# How a Nanobody Meets a DUF1801 Protein

Our starting design is a nanobody of 123 residues, modelled with all three of its CDR loops against a DUF1801 domain-containing protein from Actinomycetes. Every structure and every effect on binding described here is computed, not measured.

The target: MAPQFATIDDYIASYPDDVQSILEEVRRTIRSAVPAPGETISYAMPTITLDGKPLVYFAAWKQHIGLYPIPRADEATERDLAPYRSTKDTVKLPFDKPIPYDLVKRLAELLVTKRAENAD

The starting binder: QVQLVESGGGLVQAGGSLRLSCAASGRDLDEYIFAWFRQAPGKEREFVAAVAGEGGTNYADSVKGRFTISRDNAKNTVFLQMNSLKPEDTAVYYCAAVDPDGFHGFDWKDGYWGQGTQVTVSS

This is the structural model for those sequences.
């Protein structure tokens, strides 16, 4: 009987302990950058919301954490992102290397800023 | 290119069960999100269930506890186990797939779709 994930807590609990720790720290890091963040599961993925609308999705895959969508940043940030960029708007954080939590925070801050710019 | 073929539909009495299959073919499907949708006559297509990664799932409220989505990654096959079927579950059931790498508006219409399989639940 496959478990149903209604919350990010339930999603994270379904993974091995080392992946759980990474997922919790990614979650915490994104939330730290988002004012009054919400949480849901959308597209079967953990979702952080801002003002009730999805801001960023993250999920564990076999060998990495995926972050979606990560739009083009400034040139300096893109140089830091280059090892993690996949095609289009995806960032992949491999499990077999240190997770760059400071970069995750910068990406969450970028998304908040872009949301505010588009609201004007 | 991704192709999706549904099977397993049919006629069943209320309270019965059916298992739908969706065979997916294409390249690099490991990181796709798969879902089941359904459309009853005269109604809009509605979300039923989705599966991503190794175990992330979510369900529409109307099917929670009765339907189970699962995925066999080795065979690129997605299943929908439907139990305790009701006449209001009667619909064409569609398998859909989307690559999260292309999320520009998070619209399932931009994904790949099968042709559907008819499920009819008689009272």
């Amino acid at each position: 009987m496959a478990p149903q994930f209604a919350t990010i807590d339930d999603y994270i609990a379904s993974y091995p302990d080392d992946v759980q720790s990474i997922l919790e720290e990614v979650r915490r890091t994104i939330r730290s950058a988002v004012p009054a963040p919400g949480e849901t599961i959308s597209y079967a993925m953990p979702t952080i919301t801002l003002d009730g609308k999805p801001l960023v999705y993250f999920a564990a895959w076999k060998q990495h954490i995926g972050l979606y969508p990560i739009p083009r940043a400034d040139e300096a940030t893109e140089r830091d992102l280059a090892p993690y960029r996949s095609t289009k708007d995806t960032v992949k954080l491999p499990f077999d290397k240190p997770i760059p939590y400071d970069l995750v925070k910068r990406l969450a801050e970028l998304l908040v800023t872009k949301r505010a710019e588009n609201a004007d | 290119q991704v192709q999706l073929v549904e099977s397993g539909g049919g006629l069943v009495q209320a309270g019965g069960s059916l298992r739908l299959s969706c065979a997916a073919s294409g390249r690099d499907l490991d990181e796709y999100i798969f879902a089941w949708f359904r459309q009853a006559p005269g109604k809009e297509r509605e979300f039923v269930a989705a599966v991503a990664g190794e175990g992330g799932t979510n369900y529409a409220d109307s099917v929670k506890g009765r339907f189970t989505i699962s995925r066999d990654n080795a065979k690129n096959t997605v299943f929908l186990q439907m139990n305790s079927l009701k006449p209001e579950d009667t619909a064409v059931y569609y398998c859909a797939a989307v690559d999260p790498d292309g999320f520009h508006g998070f619209d399932w219409k931009d994904g790949y779709w099968g042709q559907g399989t008819q499920v009819t639940v008689s009272s």

Numbering runs sequentially along each chain, not by an antibody scheme, and residues belong to the binder unless identified as the target's.

In CDR1, Glu31 forms a salt bridge with target Lys92, while Ile33 rests on target Tyr43 and Met45. In CDR2, Asn58 hydrogen-bonds to the backbone of target Ala44. CDR3 sets Phe106 and Trp108 against target Tyr43 and reaches the target's Ser86–Thr90 loop through Asp101 and His104. Each step modifies the best design so far, which we call the reference.

## CDR2 and the patch around target Tyr43

Could Gly53→Asn + Gly55→Asp + Gly56→Asn cost the binder some of its grip? Yes, the predicted grip loosens. These glycines only graze the target, near its Trp61, Tyr15 and Tyr11, and the variant cannot be placed reliably. Glycine permits tight turns, so replacing three at once may strain the loop.

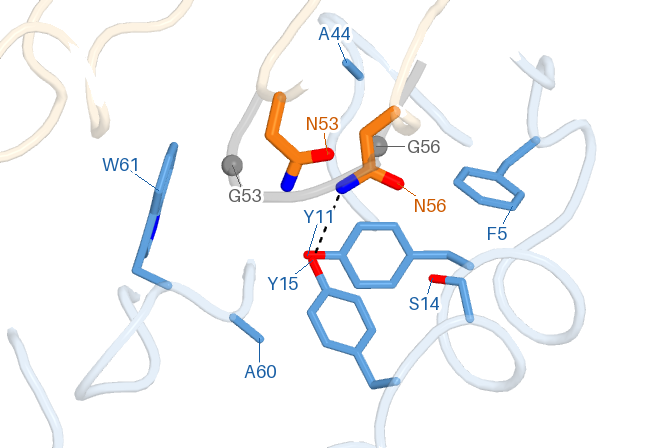
Gly53→Asn and Gly56→Asn near target Tyr11, Ala44 and Trp61, with old side chains gray, new ones orange and target residues blue. In every panel, a dashed line is a polar contact in that particular model; the text goes by what most predictions agree on, which may be fewer bonds.

Is Asn58→Gly + Phe106→Pro + Trp108→Phe harmful or helpful? Harmful, by the prediction. Position 58 gives up its hydrogen bond and its packing against target Ile41. Pro106 and Phe108 still meet target Tyr43, but contact with target Tyr57 passes from position 106 to Phe103. Smaller side chains plausibly cover this patch less well.

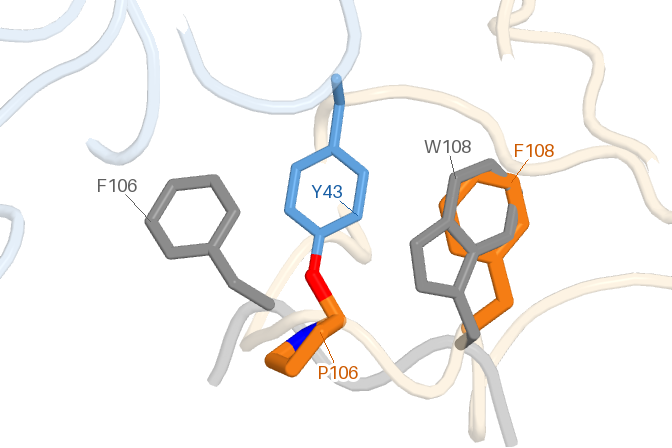
Phe106→Pro and Trp108→Phe beside target Tyr43, with the old binder laid onto the new pose.

## CDR3 and the target's Ser86–Thr90 loop

Does His104→Phe + Asp107→Glu make the binder bind better? Yes, predicted binding goes up. His104 hydrogen-bonds to target Asp89; Phe104 bonds to that residue through its backbone and adds packing against target Pro69. Position 107 loses its backbone hydrogen bond to target Tyr43, while Asp101 gains contacts with target Lys88 and the backbone of target Asp89, despite the nearby like charge. Aromatic rings suit proline surfaces, but neither substitution is tested alone. Both enter the reference.

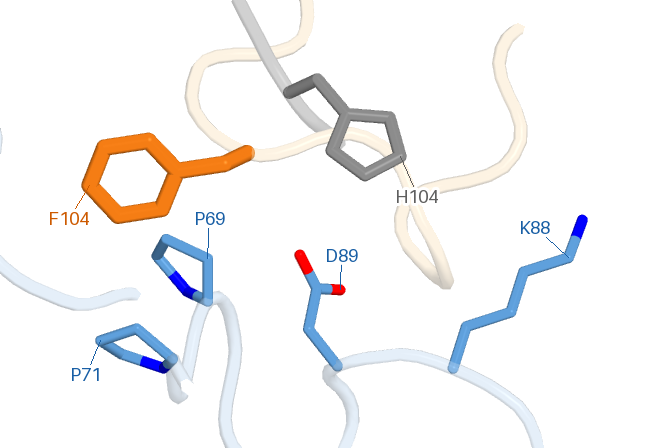
His104→Phe near target Pro69, Pro71, Lys88 and Asp89.

Is Ile33→Gly + Asp101→Glu worth synthesizing if we want tighter binding? No, it is expected to bind far worse. No dependable pose emerges, so we reason from the old contacts. Glycine removes the side chain lying on target Tyr43 and Met45, and the longer glutamate may overshoot the hydrogen bonds to target Asp89 and Thr90.

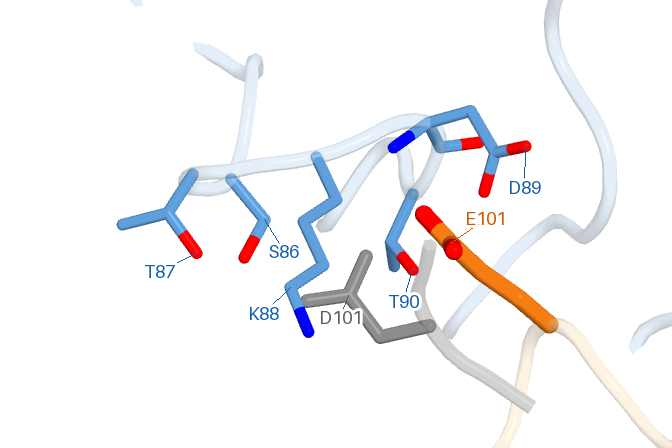
Asp101→Glu at the target's Ser86–Thr90 loop, with the variant laid onto the earlier pose.

Could Asp30→Tyr + Asp101→Phe + Trp108→Val weaken the hold? Yes, the modelled hold weakens sharply, and the pose is uncertain. Asp30 merely brushes target Trp61, so the other positions seem likelier causes. Phenylalanine cannot make the side-chain hydrogen bonds of Asp101, and valine offers target Tyr43 much less surface than tryptophan does.

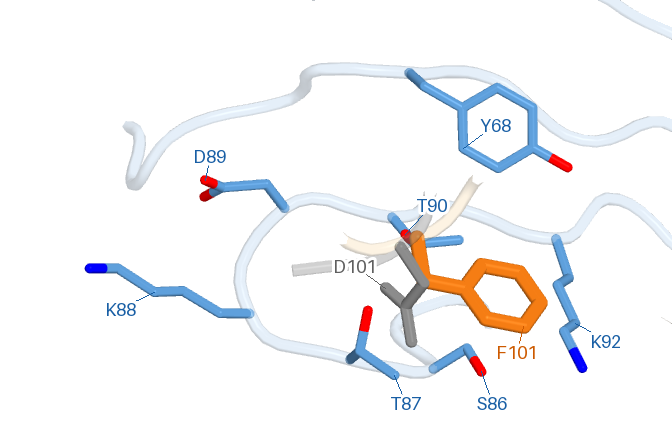
Asp101→Phe beside the target's Tyr68, Lys92 and Ser86–Thr90 loop.

## Around target Trp61 and Asp89

Does Gly53→Tyr + Gly102→Tyr help or harm? It does considerable harm to predicted binding. Tyr53 gains packing against target Trp61 and Lys62, and Tyr102 against target Thr87. However, Gly102's backbone hydrogen bond to target Asp89 disappears, as does packing by Glu31, Ala52 and Val98. The new rings may make their contacts by displacing their neighbours.

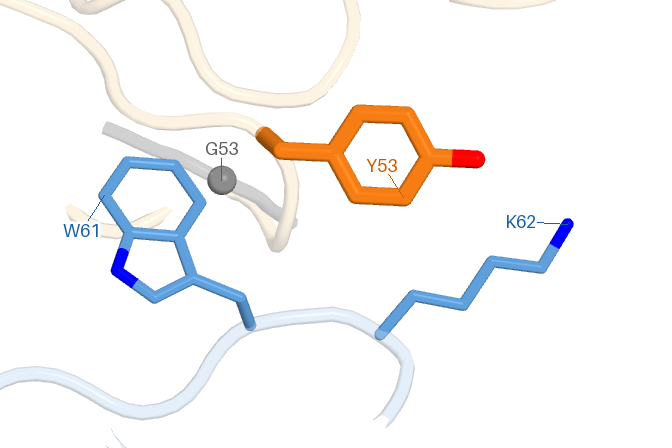
Gly53→Tyr beside target Trp61 and Lys62.

Do we get better binding from Tyr32→Gln + Gly53→Arg + Gly105→Ala? No, computed binding is far worse. In the reference, Tyr32 and Gly53 skim target Trp61, and Gly105 skims target Pro69. With no trustworthy pose for the variant, these faint contacts leave the loss unexplained.

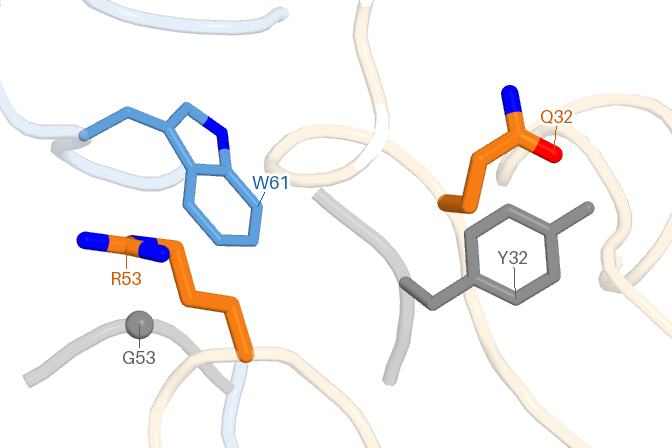
Gly53→Arg and Tyr32→Gln near target Trp61.

Would Gly53→Glu + Gly55→Asn be worth making for tighter binding? Probably not; predicted binding looks about unchanged. Glancing contacts become real packing, Glu53 on target Trp61 and Asn55 on target Ser14. Both positions can apparently accept a side chain, though burying polar groups may cost what the packing gains. The reference keeps its glycines.

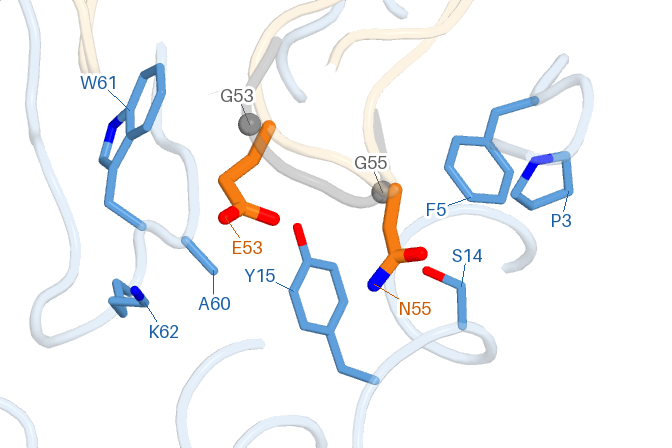
Gly55→Asn and Gly53→Glu near target Ser14, Tyr15 and Trp61.

Could Gly55→Asp + Asp101→Pro + Gly102→Arg loosen the grip? Yes, the computed grip loosens greatly, and the binder shifts. Asp55 meets target Tyr15 and Pro101 meets target Tyr68, but the hydrogen bonds from positions 101 and 102 to the target's loop vanish. Arg102 finds no stable partner, although the glycine it replaces touches acidic target Asp89. That loop seems to depend on geometry more than on opposite charge.

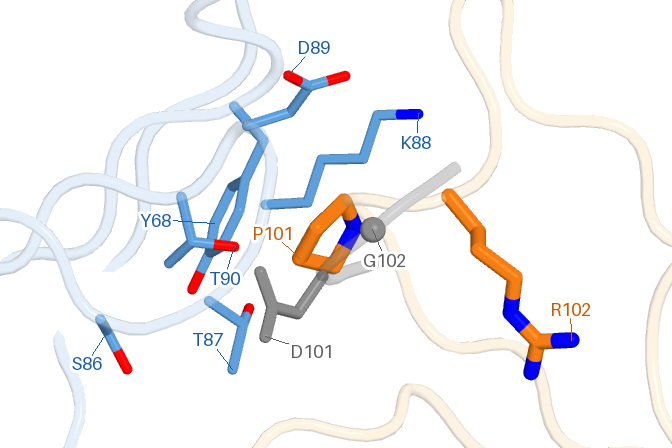
Asp101→Pro and Gly102→Arg near the target's Tyr68 and Ser86–Thr90 loop.

## Target Tyr43, Ala44 and their surroundings

Is Ile33→Leu + Ala52→Val helpful or harmful? Harmful, the modelling suggests. Val52 keeps contact with target Ala44 and adds target Met45 and Trp61. Position 33, however, leaves target Tyr43 and Met45 for target Trp61, and Asn58 loses its hydrogen bond. Even conservative substitutions can apparently disturb a close fit.

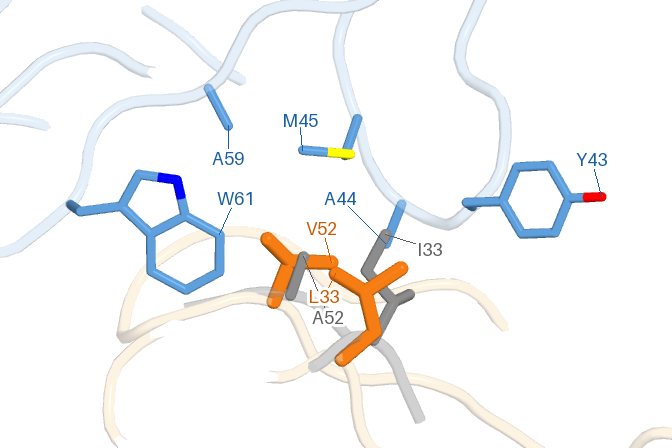
Ala52→Val and Ile33→Leu among target Tyr43, Ala44, Met45 and Trp61.

Does Tyr32→Trp + Asn58→Ser + Phe106→Pro improve binding? No, the variant is predicted to bind worse. Trp32 stays as peripheral as the tyrosine. Serine seems too short to reproduce Asn58's contacts with target Ile41 and Ala44, and Pro106 only grazes target Tyr43, where phenylalanine spans target Tyr43, Met45 and Tyr57.

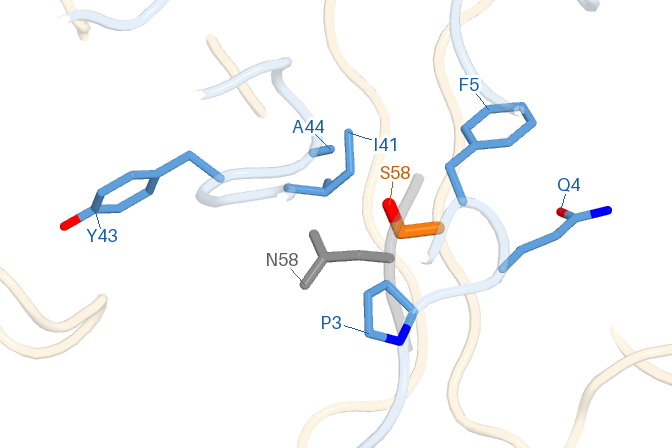
Asn58→Ser near target Ile41, Tyr43 and Ala44.

Should we synthesize Ile33→Leu + Trp108→Ser for a tighter binder? No, expected binding is far worse, with no reliable pose. Both original side chains lie against target Tyr43, so reshaping one and shrinking the other may leave that ring poorly covered.

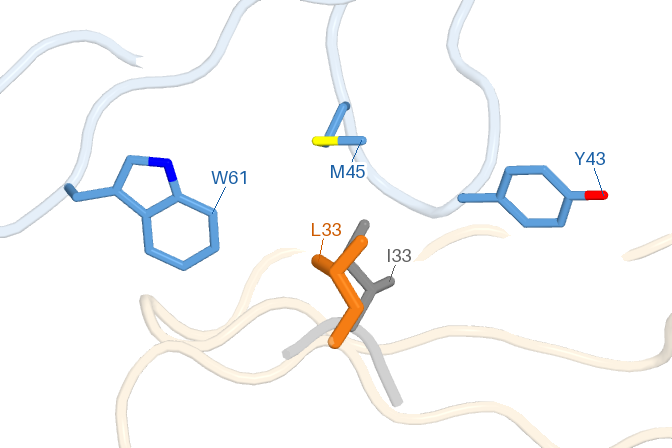
Ile33→Leu beside target Tyr43, Met45 and Trp61.

Might Gly53→Glu + Pro100→Tyr cost some grip? Yes, much of the predicted grip goes, and the binder's placement is unclear. Glu53 is tolerated alongside Asn55, so suspicion falls on position 100. Proline there rests on target Tyr68 and may also hold the backbone in shape for Asp101.

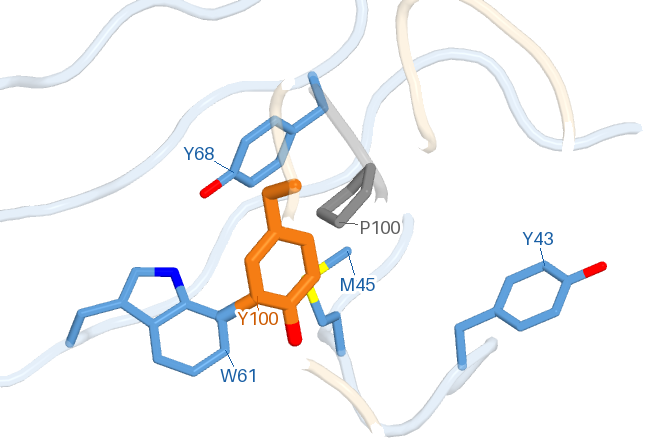
Pro100→Tyr near target Tyr43, Met45, Trp61 and Tyr68.

Is Ala50→Asp + Phe103→Leu harmful or helpful? Very harmful, as computed. Ala50 hardly reaches target Ala44, whereas Asp50 presses on it and hydrogen-bonds to its backbone. Asn58 loses its own bond there, along with its contact with target Ile41, and position 103 loses a light touch on target Asp89. Partly burying a charge while displacing Asn58 may be a poor exchange.

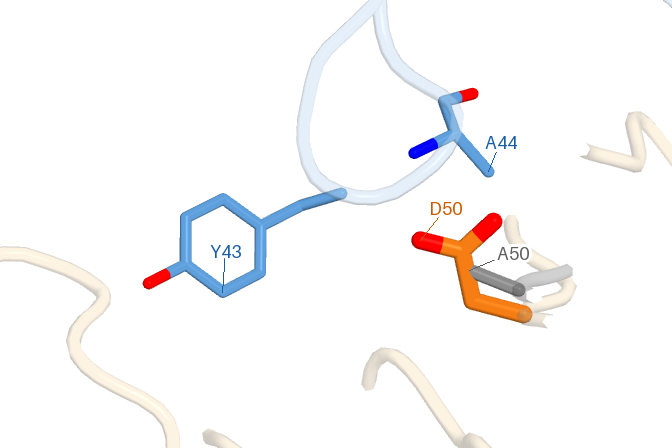
Ala50→Asp beside target Tyr43 and Ala44.

## CDR2 and the target's N-terminal region

Is Glu54→Lys + Gly55→Tyr + Thr57→Val worth synthesizing for tighter binding? Yes, likely so: predicted binding is far better. Where glycine only brushes the surface, Tyr55 lies against target Phe5, Ser14 and Tyr15. Val57, with a methyl in place of threonine's hydroxyl, now packs against target Phe5, while Lys54 just reaches target Tyr15. Covering this aromatic patch is a plausible cause, though the substitutions arrive together and CDR3 also adjusts. It gains contacts with the target's Ser86–Thr90 loop, while Phe104 stops packing against target Pro69 and Phe106 loses its backbone bond to target Tyr43. All three substitutions are kept.

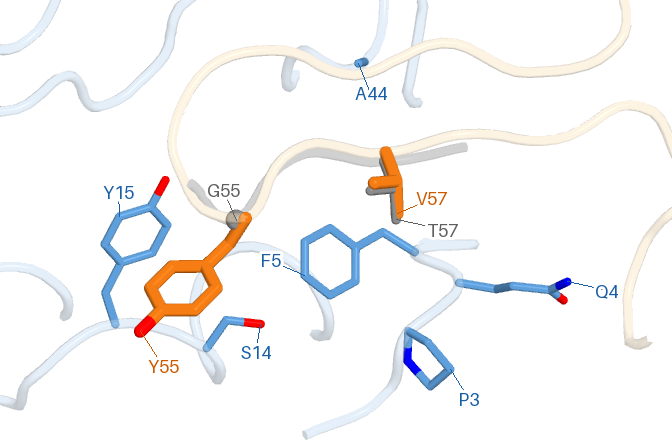
Thr57→Val and Gly55→Tyr near target Phe5, Ser14 and Tyr15.

## The whole interface

The best design carries Glu54→Lys + Gly55→Tyr + Thr57→Val + His104→Phe + Asp107→Glu. It is predicted to bind far better than the start, with a confidently modelled interface.

Its sequence: QVQLVESGGGLVQAGGSLRLSCAASGRDLDEYIFAWFRQAPGKEREFVAAVAGKYGVNYADSVKGRFTISRDNAKNTVFLQMNSLKPEDTAVYYCAAVDPDGFFGFEWKDGYWGQGTQVTVSS

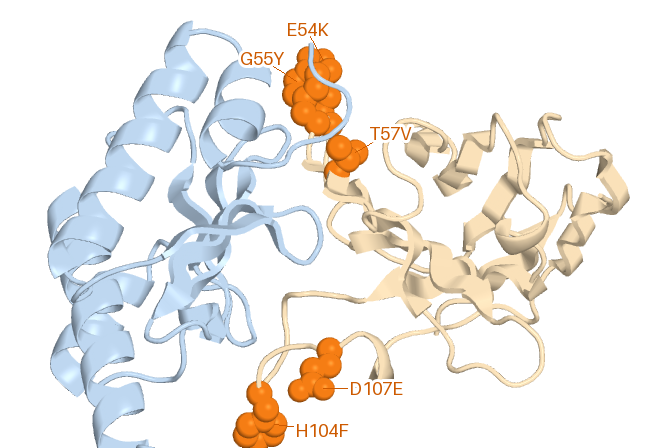
The final complex, with the target pale blue, the binder pale orange and side chains that differ from the start as orange spheres.

So what does this target want? Because substitutions always come in groups, each positional lesson is an inference. The predictions favor nonpolar cover around target Tyr43, supplied by branched Ile33 and aromatic Phe106 and Trp108. They also favor an aromatic residue at 55 and a small hydrophobic one at 57 against the patch around target Phe5. Phe104 and Glu107 are favored as a pair, although the ring's packing does not persist.

The polar contacts appear to need exact reach: Asn58 to the backbone of target Ala44, and short Asp101, between Pro100 and Gly102, to the target's Ser86–Thr90 loop. Glu31 retains its salt bridge with target Lys92, but is never varied.

The predictions disfavor designs that shrink the aromatics at 106 and 108, shorten Asn58, reshape Ile33, put an acid at 50 or alter positions 100–102. They favor added contact where it leaves these central interactions largely in place.